# Minibinder design against a Pseudomonas transmembrane protein

Target sequence: MPLRIPGLVLSATLMFGALSFYSFIDNLSVRRPAVIELSDSRQYIVERVDFPSLFFGEDFSYLRVTDQDAPKYIYRSPLYPTRLLLLQVNEGEGRVSVPNIDFLTAEKIFVFHDRRWMDHAMNYFVSNTPYVVESLGEGER

Starting binder sequence: MSEYEKYKLPKSVLWRNYSKAVYRMLDAYLEGNSDFDAYYEIVKKYLPDLDDEVAKFMVKEGMKILEEYGDDEDKVLEKAILFLKEWREANAQ

Predicted structure:
Amino acid sequence: MPLRIPGLVLSATLMFGALSFYSFIDNLSVRRPAVIELSDSRQYIVERVDFPSLFFGEDFSYLRVTDQDAPKYIYRSPLYPTRLLLLQVNEGEGRVSVPNIDFLTAEKIFVFHDRRWMDHAMNYFVSNTPYVVESLGEGER
Amino acid sequence: MSEYEKYKLPKSVLWRNYSKAVYRMLDAYLEGNSDFDAYYEIVKKYLPDLDDEVAKFMVKEGMKILEEYGDDEDKVLEKAILFLKEWREANAQ
Repeated sequence: MPLRIPGLVLSATLMFGALSFYSFIDNLSVRRPAVIELSDSRQYIVERVDFPSLFFGEDFSYLRVTDQDAPKYIYRSPLYPTRLLLLQVNEGEGRVSVPNIDFLTAEKIFVFHDRRWMDHAMNYFVSNTPYVVESLGEGER
Repeated sequence: MSEYEKYKLPKSVLWRNYSKAVYRMLDAYLEGNSDFDAYYEIVKKYLPDLDDEVAKFMVKEGMKILEEYGDDEDKVLEKAILFLKEWREANAQ
């Protein structure tokens, strides 16, 4: 009997933690943004959403991109330092861009241009969109 | 009127191409090359649509950023982003 009671409490705690985490991740597409901008074509809504900094030494944010022609799916980027994520949007060459991050509108992929960016384990859950790092200064001629 | 209003930044300047120029200037700085003409060639390579006066202005401001912050890549990026953002906003008025 005593060993079963601690096991039940542990199991309930783990299940509650998992459900709470899932609910938190599910909310990432609807959280209140800090900044909203439109792309030049007005087809894309680009948002900066601040991420809770419980685990980080600095503030992080992610981008949300909504294609107004298909608004059901909201594209979320990986985390990026808030201080470098200044939301001034331009659009061209098949991309909706902010400093250091492009969204490829046809491929639906985020491209990072910051060679010092480090992928975090949380990005497995924060990003719902493929992403790559493009080496802009290194090896380019 | 600010120097940003004096020089018109073309709409064709995209963040991707500007970022390429910034990283190449930073790499040149870190390799010990602080030559204005070297930076000018980098800017014209990645932003070929810039008028000569506009490119020279961009280089001069970039050199100020590198002289003050060149040992801190994150700060260089932050200042370079703010420079172009403020310039774009001044031109958009």

All structures and binding effects here are model predictions, and experiments could show something different.

## Binder helices 2 and 5

The first design combines S19L and E78D, and predicted affinity is higher than for the starting binder. In helix 2, L19 only grazes target N100 and L136, as the serine does. In helix 5, E78 forms a salt bridge with target R83 and rests against L84, whereas the shorter D78 pairs with target R116. Elsewhere, binder D27 gains a salt bridge to target R141 and binder R16 loses one to target E134. This comparison cannot separate the swaps. Both are kept, and the design becomes the reference, the best so far and the base for further swaps.

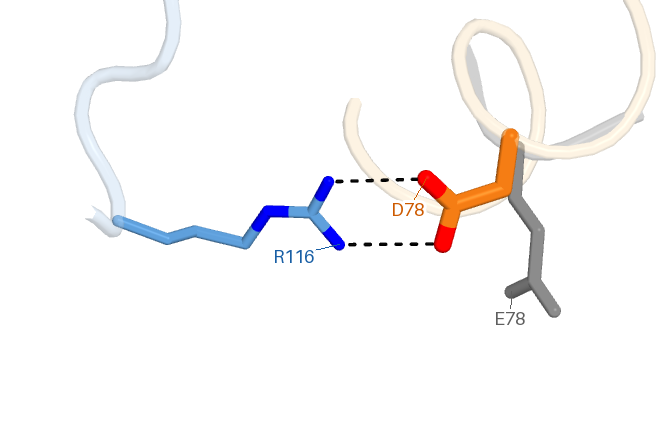
E78D beside target R116, with the old binder laid onto the new pose, the old side chain in gray, the new one in orange and the target in blue. In every panel, a dashed line is a polar contact in that particular model; the text goes by what most predictions agree on, which may be fewer bonds.

With R16D and L30Q, both in helix 2, predicted affinity decreases sharply. Binder R16 lies against target R95 despite their shared positive charge, while binder L30 has no steady partner. An aspartate might seem a better neighbor for an arginine, but this design cannot be placed reliably on the target, so no new contacts are available to explain the loss.

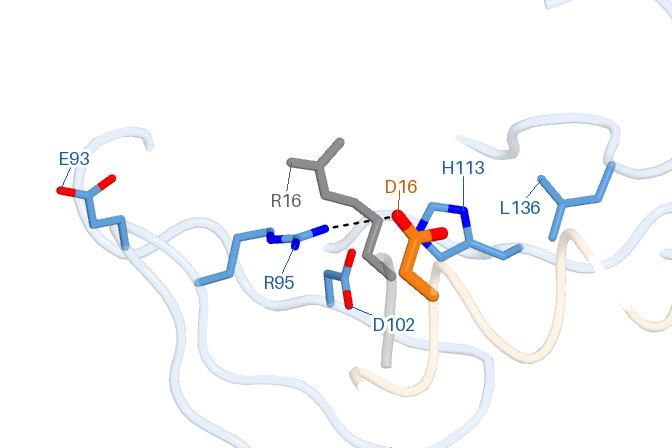
R16D among target E93, R95, D102, H113 and L136.

L19F alone is predicted to be very harmful. The leucine sits just within reach of target N100 and L136, and with phenylalanine the binding mode becomes uncertain. A light contact need not mean spare room: the rigid ring may be too bulky for this spot.

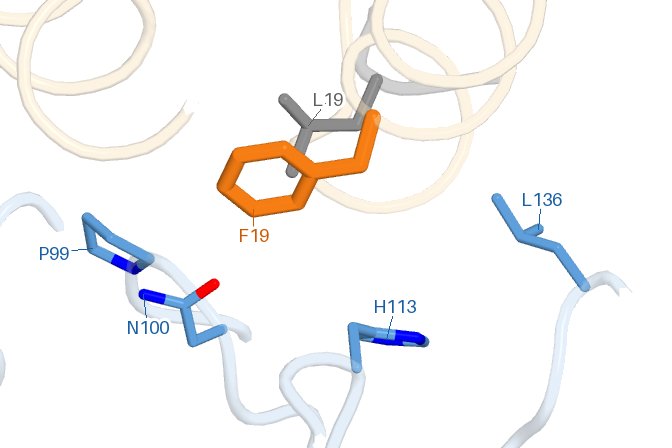
L19F with target P99, N100, H113 and L136.

Predicted affinity increases with D74H and L77V in helix 5. H74 lies against target R116 just as D74 does, and neither leucine nor valine at binder position 77 makes a lasting target contact. Binder K85 also loses its contact with target L86. These contacts do not explain the gain, though they suggest that position 74 can do without a negative charge. Both swaps enter the reference.

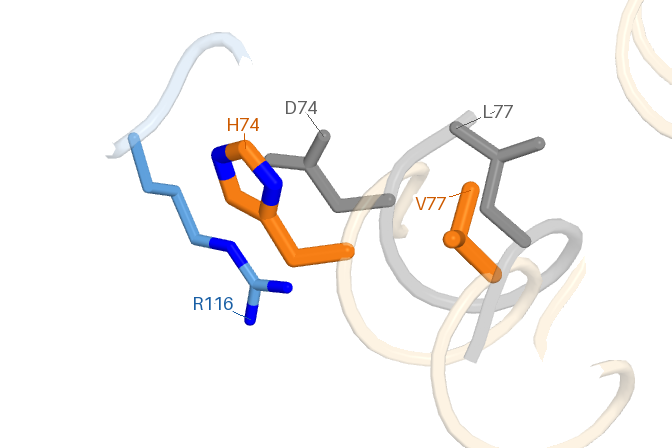
D74H and L77V with target R116.

Pairing K20I with E73W gives much lower predicted affinity. In the reference, K20 in helix 2 leans on target L136, and E73 in helix 5 forms a salt bridge with target R115. The new design has no dependable pose. Tryptophan cannot supply that charge pair, and branched isoleucine lacks the reach of lysine, so either swap could be responsible.

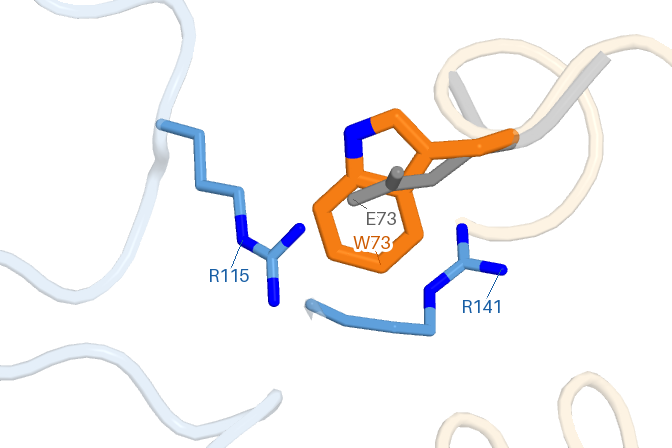
E73W near target R115 and R141, with the variant laid onto the earlier design's pose.

D78E restores the starting residue, and predicted affinity decreases steeply. The side chain leaves target R116 to form a salt bridge with target R83 and touch L84. In helix 2, binder K20 gains a salt bridge to target E140, while binder R24 loses its hydrogen bond to the backbone of target L136. Since the charge is unchanged, the extra methylene group appears to be the problem, perhaps because it alters how the binder sits. D78 stays.

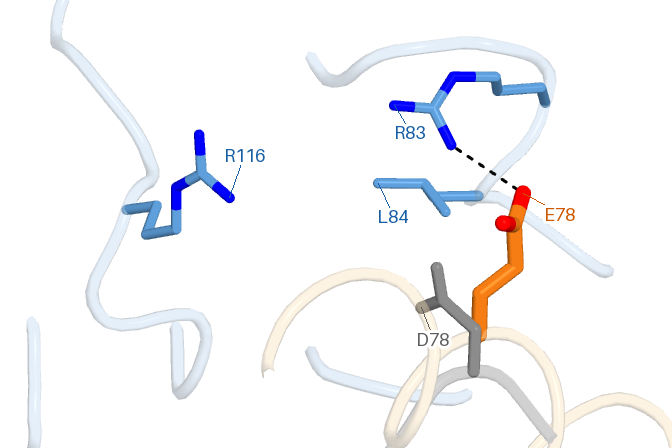
D78E with target R83, L84 and R116.

Together, R16K and H74F are predicted to be harmless, with no clear gain. Binder K16 remains against target R95 but lacks the salt bridge to target E134 that R16 makes in the current reference. F74 takes over the histidine's contact with target R116, plausibly because either flat ring can lie along an arginine. The reference is unchanged.

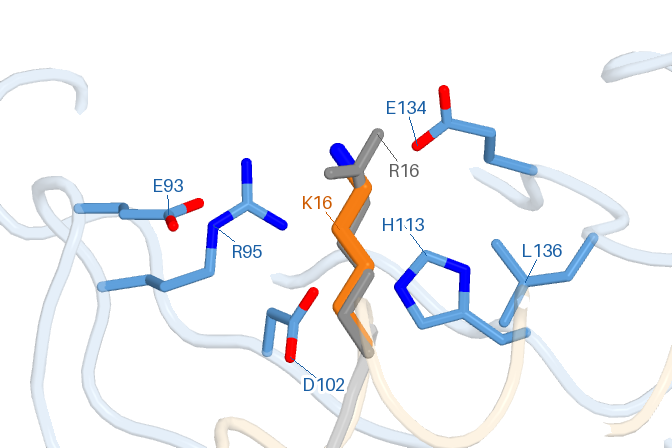
R16K among target E93, R95, D102, H113, E134 and L136.

Predicted affinity is far lower with D78Y. The swap removes the carboxylate that pairs with target R116, and the modelled complex is too uncertain to show where the tyrosine goes. Taken with the glutamate result, this suggests that binder position 78 poorly tolerates side chains larger than aspartate.

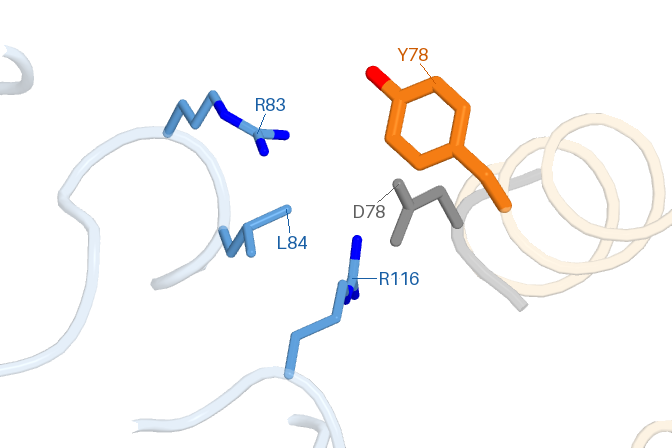
D78Y near target R83, L84 and R116, with the variant laid onto the earlier design's pose.

## Around target Q88 to E93

L14Y, in the binder loop before helix 2, leaves predicted affinity about the same. The leucine lies across target N90, G92 and E93, and the tyrosine covers these and reaches E91 as well. Farther away, binder R24 loses its hydrogen bond to the backbone of target L136. This stretch of target seems to have room for a ring, but the wider coverage brings no net benefit, and L14 stays.

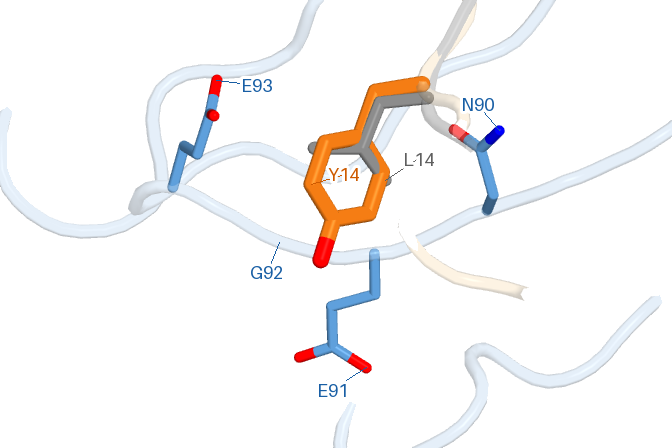
L14Y beside target N90, E91, G92 and E93.

Combining L14F with K85S is predicted to be strongly harmful. F14 touches target N90 and E93 but no longer G92. In helix 5, K85 lies against target Q88 and hydrogen-bonds to it through the binder backbone, whereas S85 only brushes target L86 and Q88. Contacts between binder W15 and target S97, and between binder N17 and target E93, also disappear. The whole patch appears to loosen, though neither swap can be singled out.

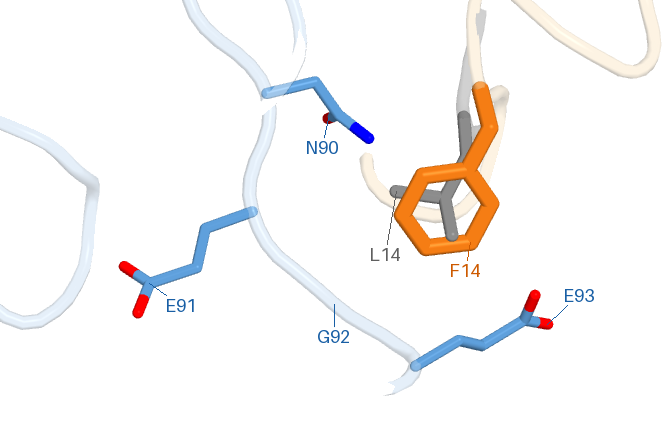
L14F beside target N90, E91, G92 and E93.

With K85A, predicted affinity increases. The alanine still rests against target Q88, although the backbone hydrogen bond is gone, as are the salt bridges from binder E73 to target R115 and from binder D78 to target R116. Those losses do not account for an improvement. One possibility is that alanine, which favors helices more than serine does, supports helix 5 while removing a positive charge that the contact does not need. This design becomes the reference.

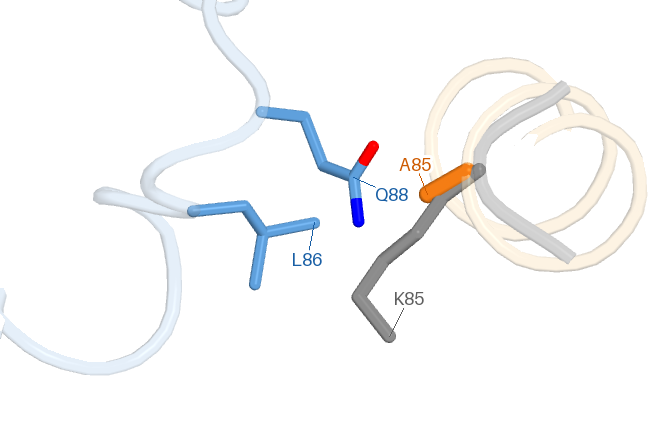
K85A with target L86 and Q88.

Adding L14Y and D78E to this reference makes predicted affinity much lower. Y14 picks up target E91 and keeps G92 and E93, but loses N90. Binder D78 now only skims target R83 and L84, and E78 skims R83 alone. The earlier single swaps make the glutamate the likelier cause, although the tyrosine may behave differently in this background.

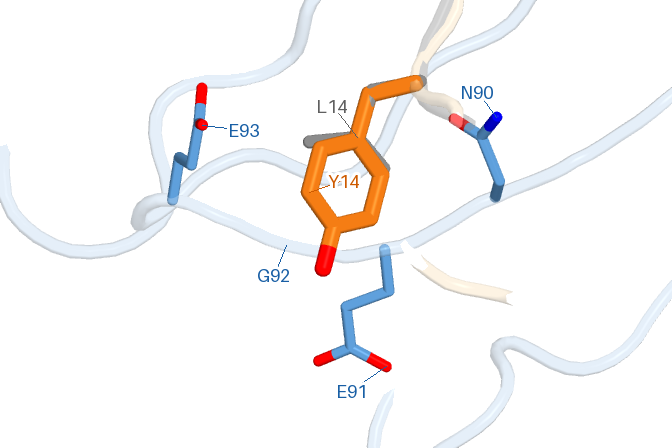
L14Y with the target stretch from N90 to E93.

## Target P99, N100 and the surrounding surface

Predicted affinity decreases greatly with L19M and R88M. In the reference, binder L19 sits against target N100, while binder R88 in helix 5 makes only glancing contact with target Q88 and N90. The double methionine design has no well-defined position on the target. A preference for leucine's shape at position 19 would fit the phenylalanine result too, but a cost from R88M cannot be excluded.

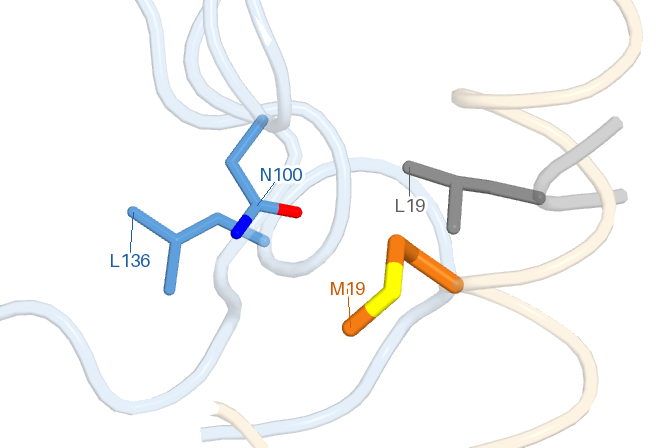
L19M with target N100 and L136.

The single swap I81S in helix 5 is predicted to be very harmful. Both side chains touch target P99, but a small polar serine offers the proline ring much less nonpolar surface, which probably weakens the contact. The effects also reach helix 2, where binder R16 loses its contact with target H113 and its salt bridge to target E134.

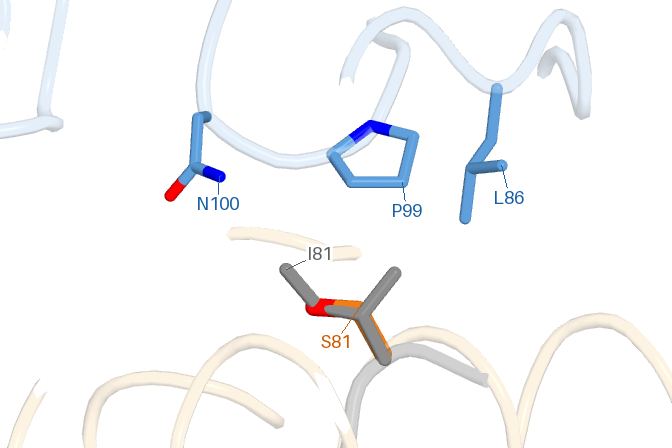
I81S with target L86, P99 and N100.

A design carrying N17L and Y23G, both in helix 2, has far lower predicted affinity. Binder N17 hydrogen-bonds to target E93, and binder Y23 lies over target L136 and G137. After the swaps, no trustworthy arrangement of the complex emerges. Leucine has no side-chain group for hydrogen bonding, and glycine both removes the ring and tends to destabilize helices, so each could contribute.

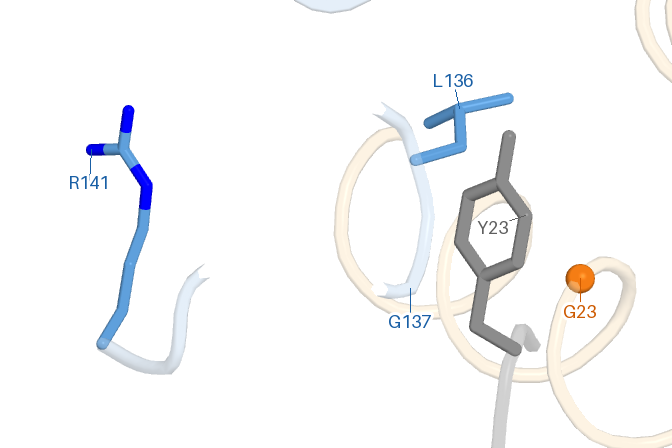
Y23G near target L136, G137 and R141.

When D78E is made alone on the reference containing A85, predicted affinity decreases sharply. Where D78 has only faint contact with target R83 and L84, E78 forms a salt bridge with the former and rests on the latter. Binder E73 also regains its salt bridge to target R115, while binder R16 loses contact with target H113 and binder D27 no longer lies as closely against target R141. The contacts do not clearly explain so large a drop. Aspartate is favored here even without its salt bridge to target R116, so that pairing cannot be the whole reason for the preference.

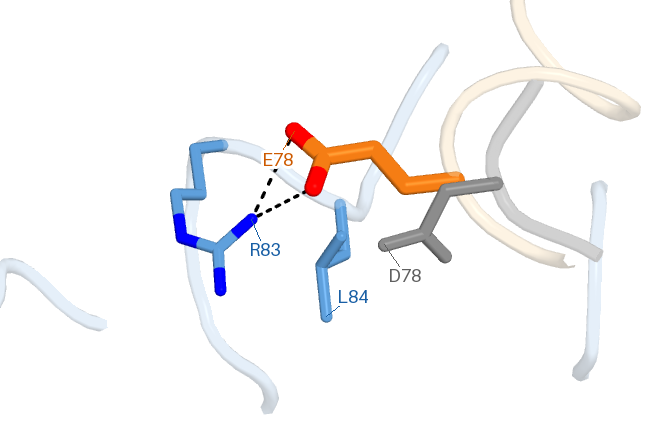
D78E beside target R83 and L84.

W15I with K20I is predicted to be highly harmful. Binder W15 in helix 2 spreads across target Q88, N90, S97, V98 and P99 and hydrogen-bonds to the Q88 backbone, while binder K20 touches target L136. The new design's placement is unreliable. Isoleucine has neither the broad face nor the NH group of the indole ring, which makes W15I a plausible cause. However, K20I also appears in an earlier design with a large loss and is never tested alone.

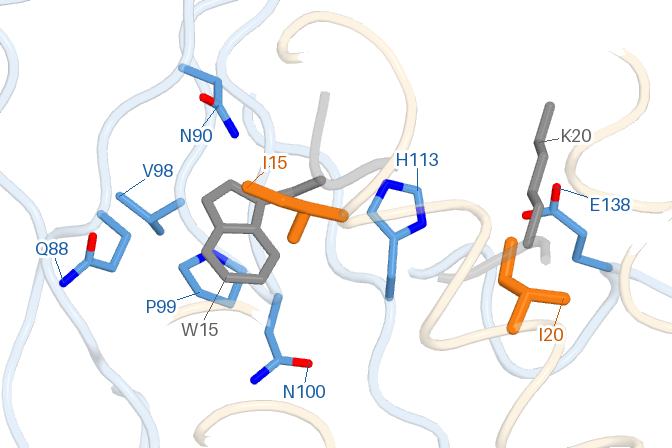
W15I and K20I with target Q88, N90, V98, P99, N100, H113 and E138.

Predicted affinity is essentially unchanged by N17H and R88Q. Binder H17 preserves the hydrogen bond to target E93, and the glutamine at binder position 88 stays at the fringe of target Q88 and N90, like the arginine. Binder R16 trades its salt bridge with target E134 for one with target E93, and binder D78 pairs again with target R116. Both new residues seem able to fill the old roles, but neither is carried forward.

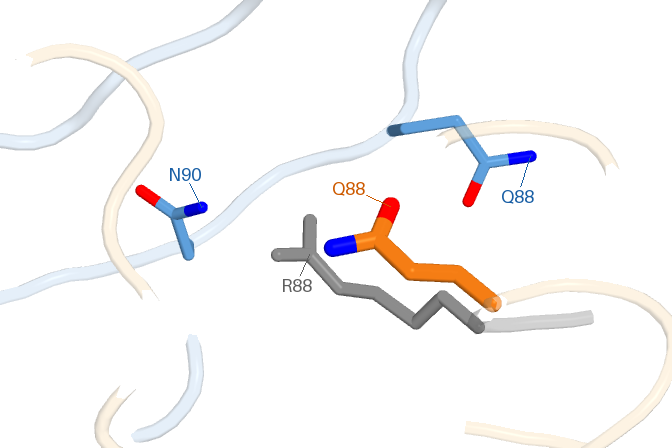
Binder R88Q beside target Q88 and N90.

## The whole interface

The best design overall is the reference established by K85A. It carries S19L, D74H, L77V, E78D and K85A, its interface is modelled with confidence, and its predicted affinity is much higher than that of the starting binder.

Final binder sequence: MSEYEKYKLPKSVLWRNYLKAVYRMLDAYLEGNSDFDAYYEIVKKYLPDLDDEVAKFMVKEGMKILEEYGDDEHKVVDKAILFLAEWREANAQ

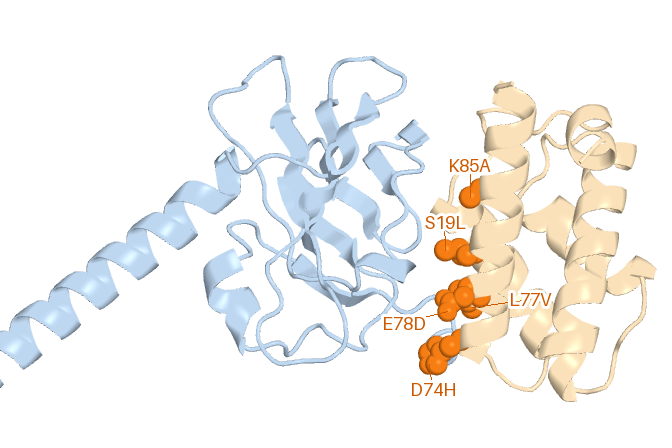
The whole final complex, with the target in pale blue, the binder in pale orange and side chains that differ from the start as orange spheres.

Along binder helix 2 and the loop before it, the predictions favor keeping a mix of broad nonpolar contacts and polar partners. W15 covers the target surface around Q88, N90 and S97 to P99, while K20 and Y23 meet target L136 and D27 pairs with target R141. The case for these residues rests on contacts and, for some, paired swaps. Binder position 14 accepts leucine or, in one background, tyrosine. Position 16 accepts arginine or lysine, position 17 a hydrogen-bonding asparagine or histidine, and position 19 does best with leucine among the designs tried.

On binder helix 5, the predictions favor a short aspartate at 78, a hydrophobic isoleucine at 81 against target P99, and alanine at 85 against target Q88. Histidine or phenylalanine can serve at 74 beside target R116. The clearest things to avoid are phenylalanine at 19, serine at 81, and glutamate or tyrosine at 78, even where glutamate adds a salt bridge to the modelled interface.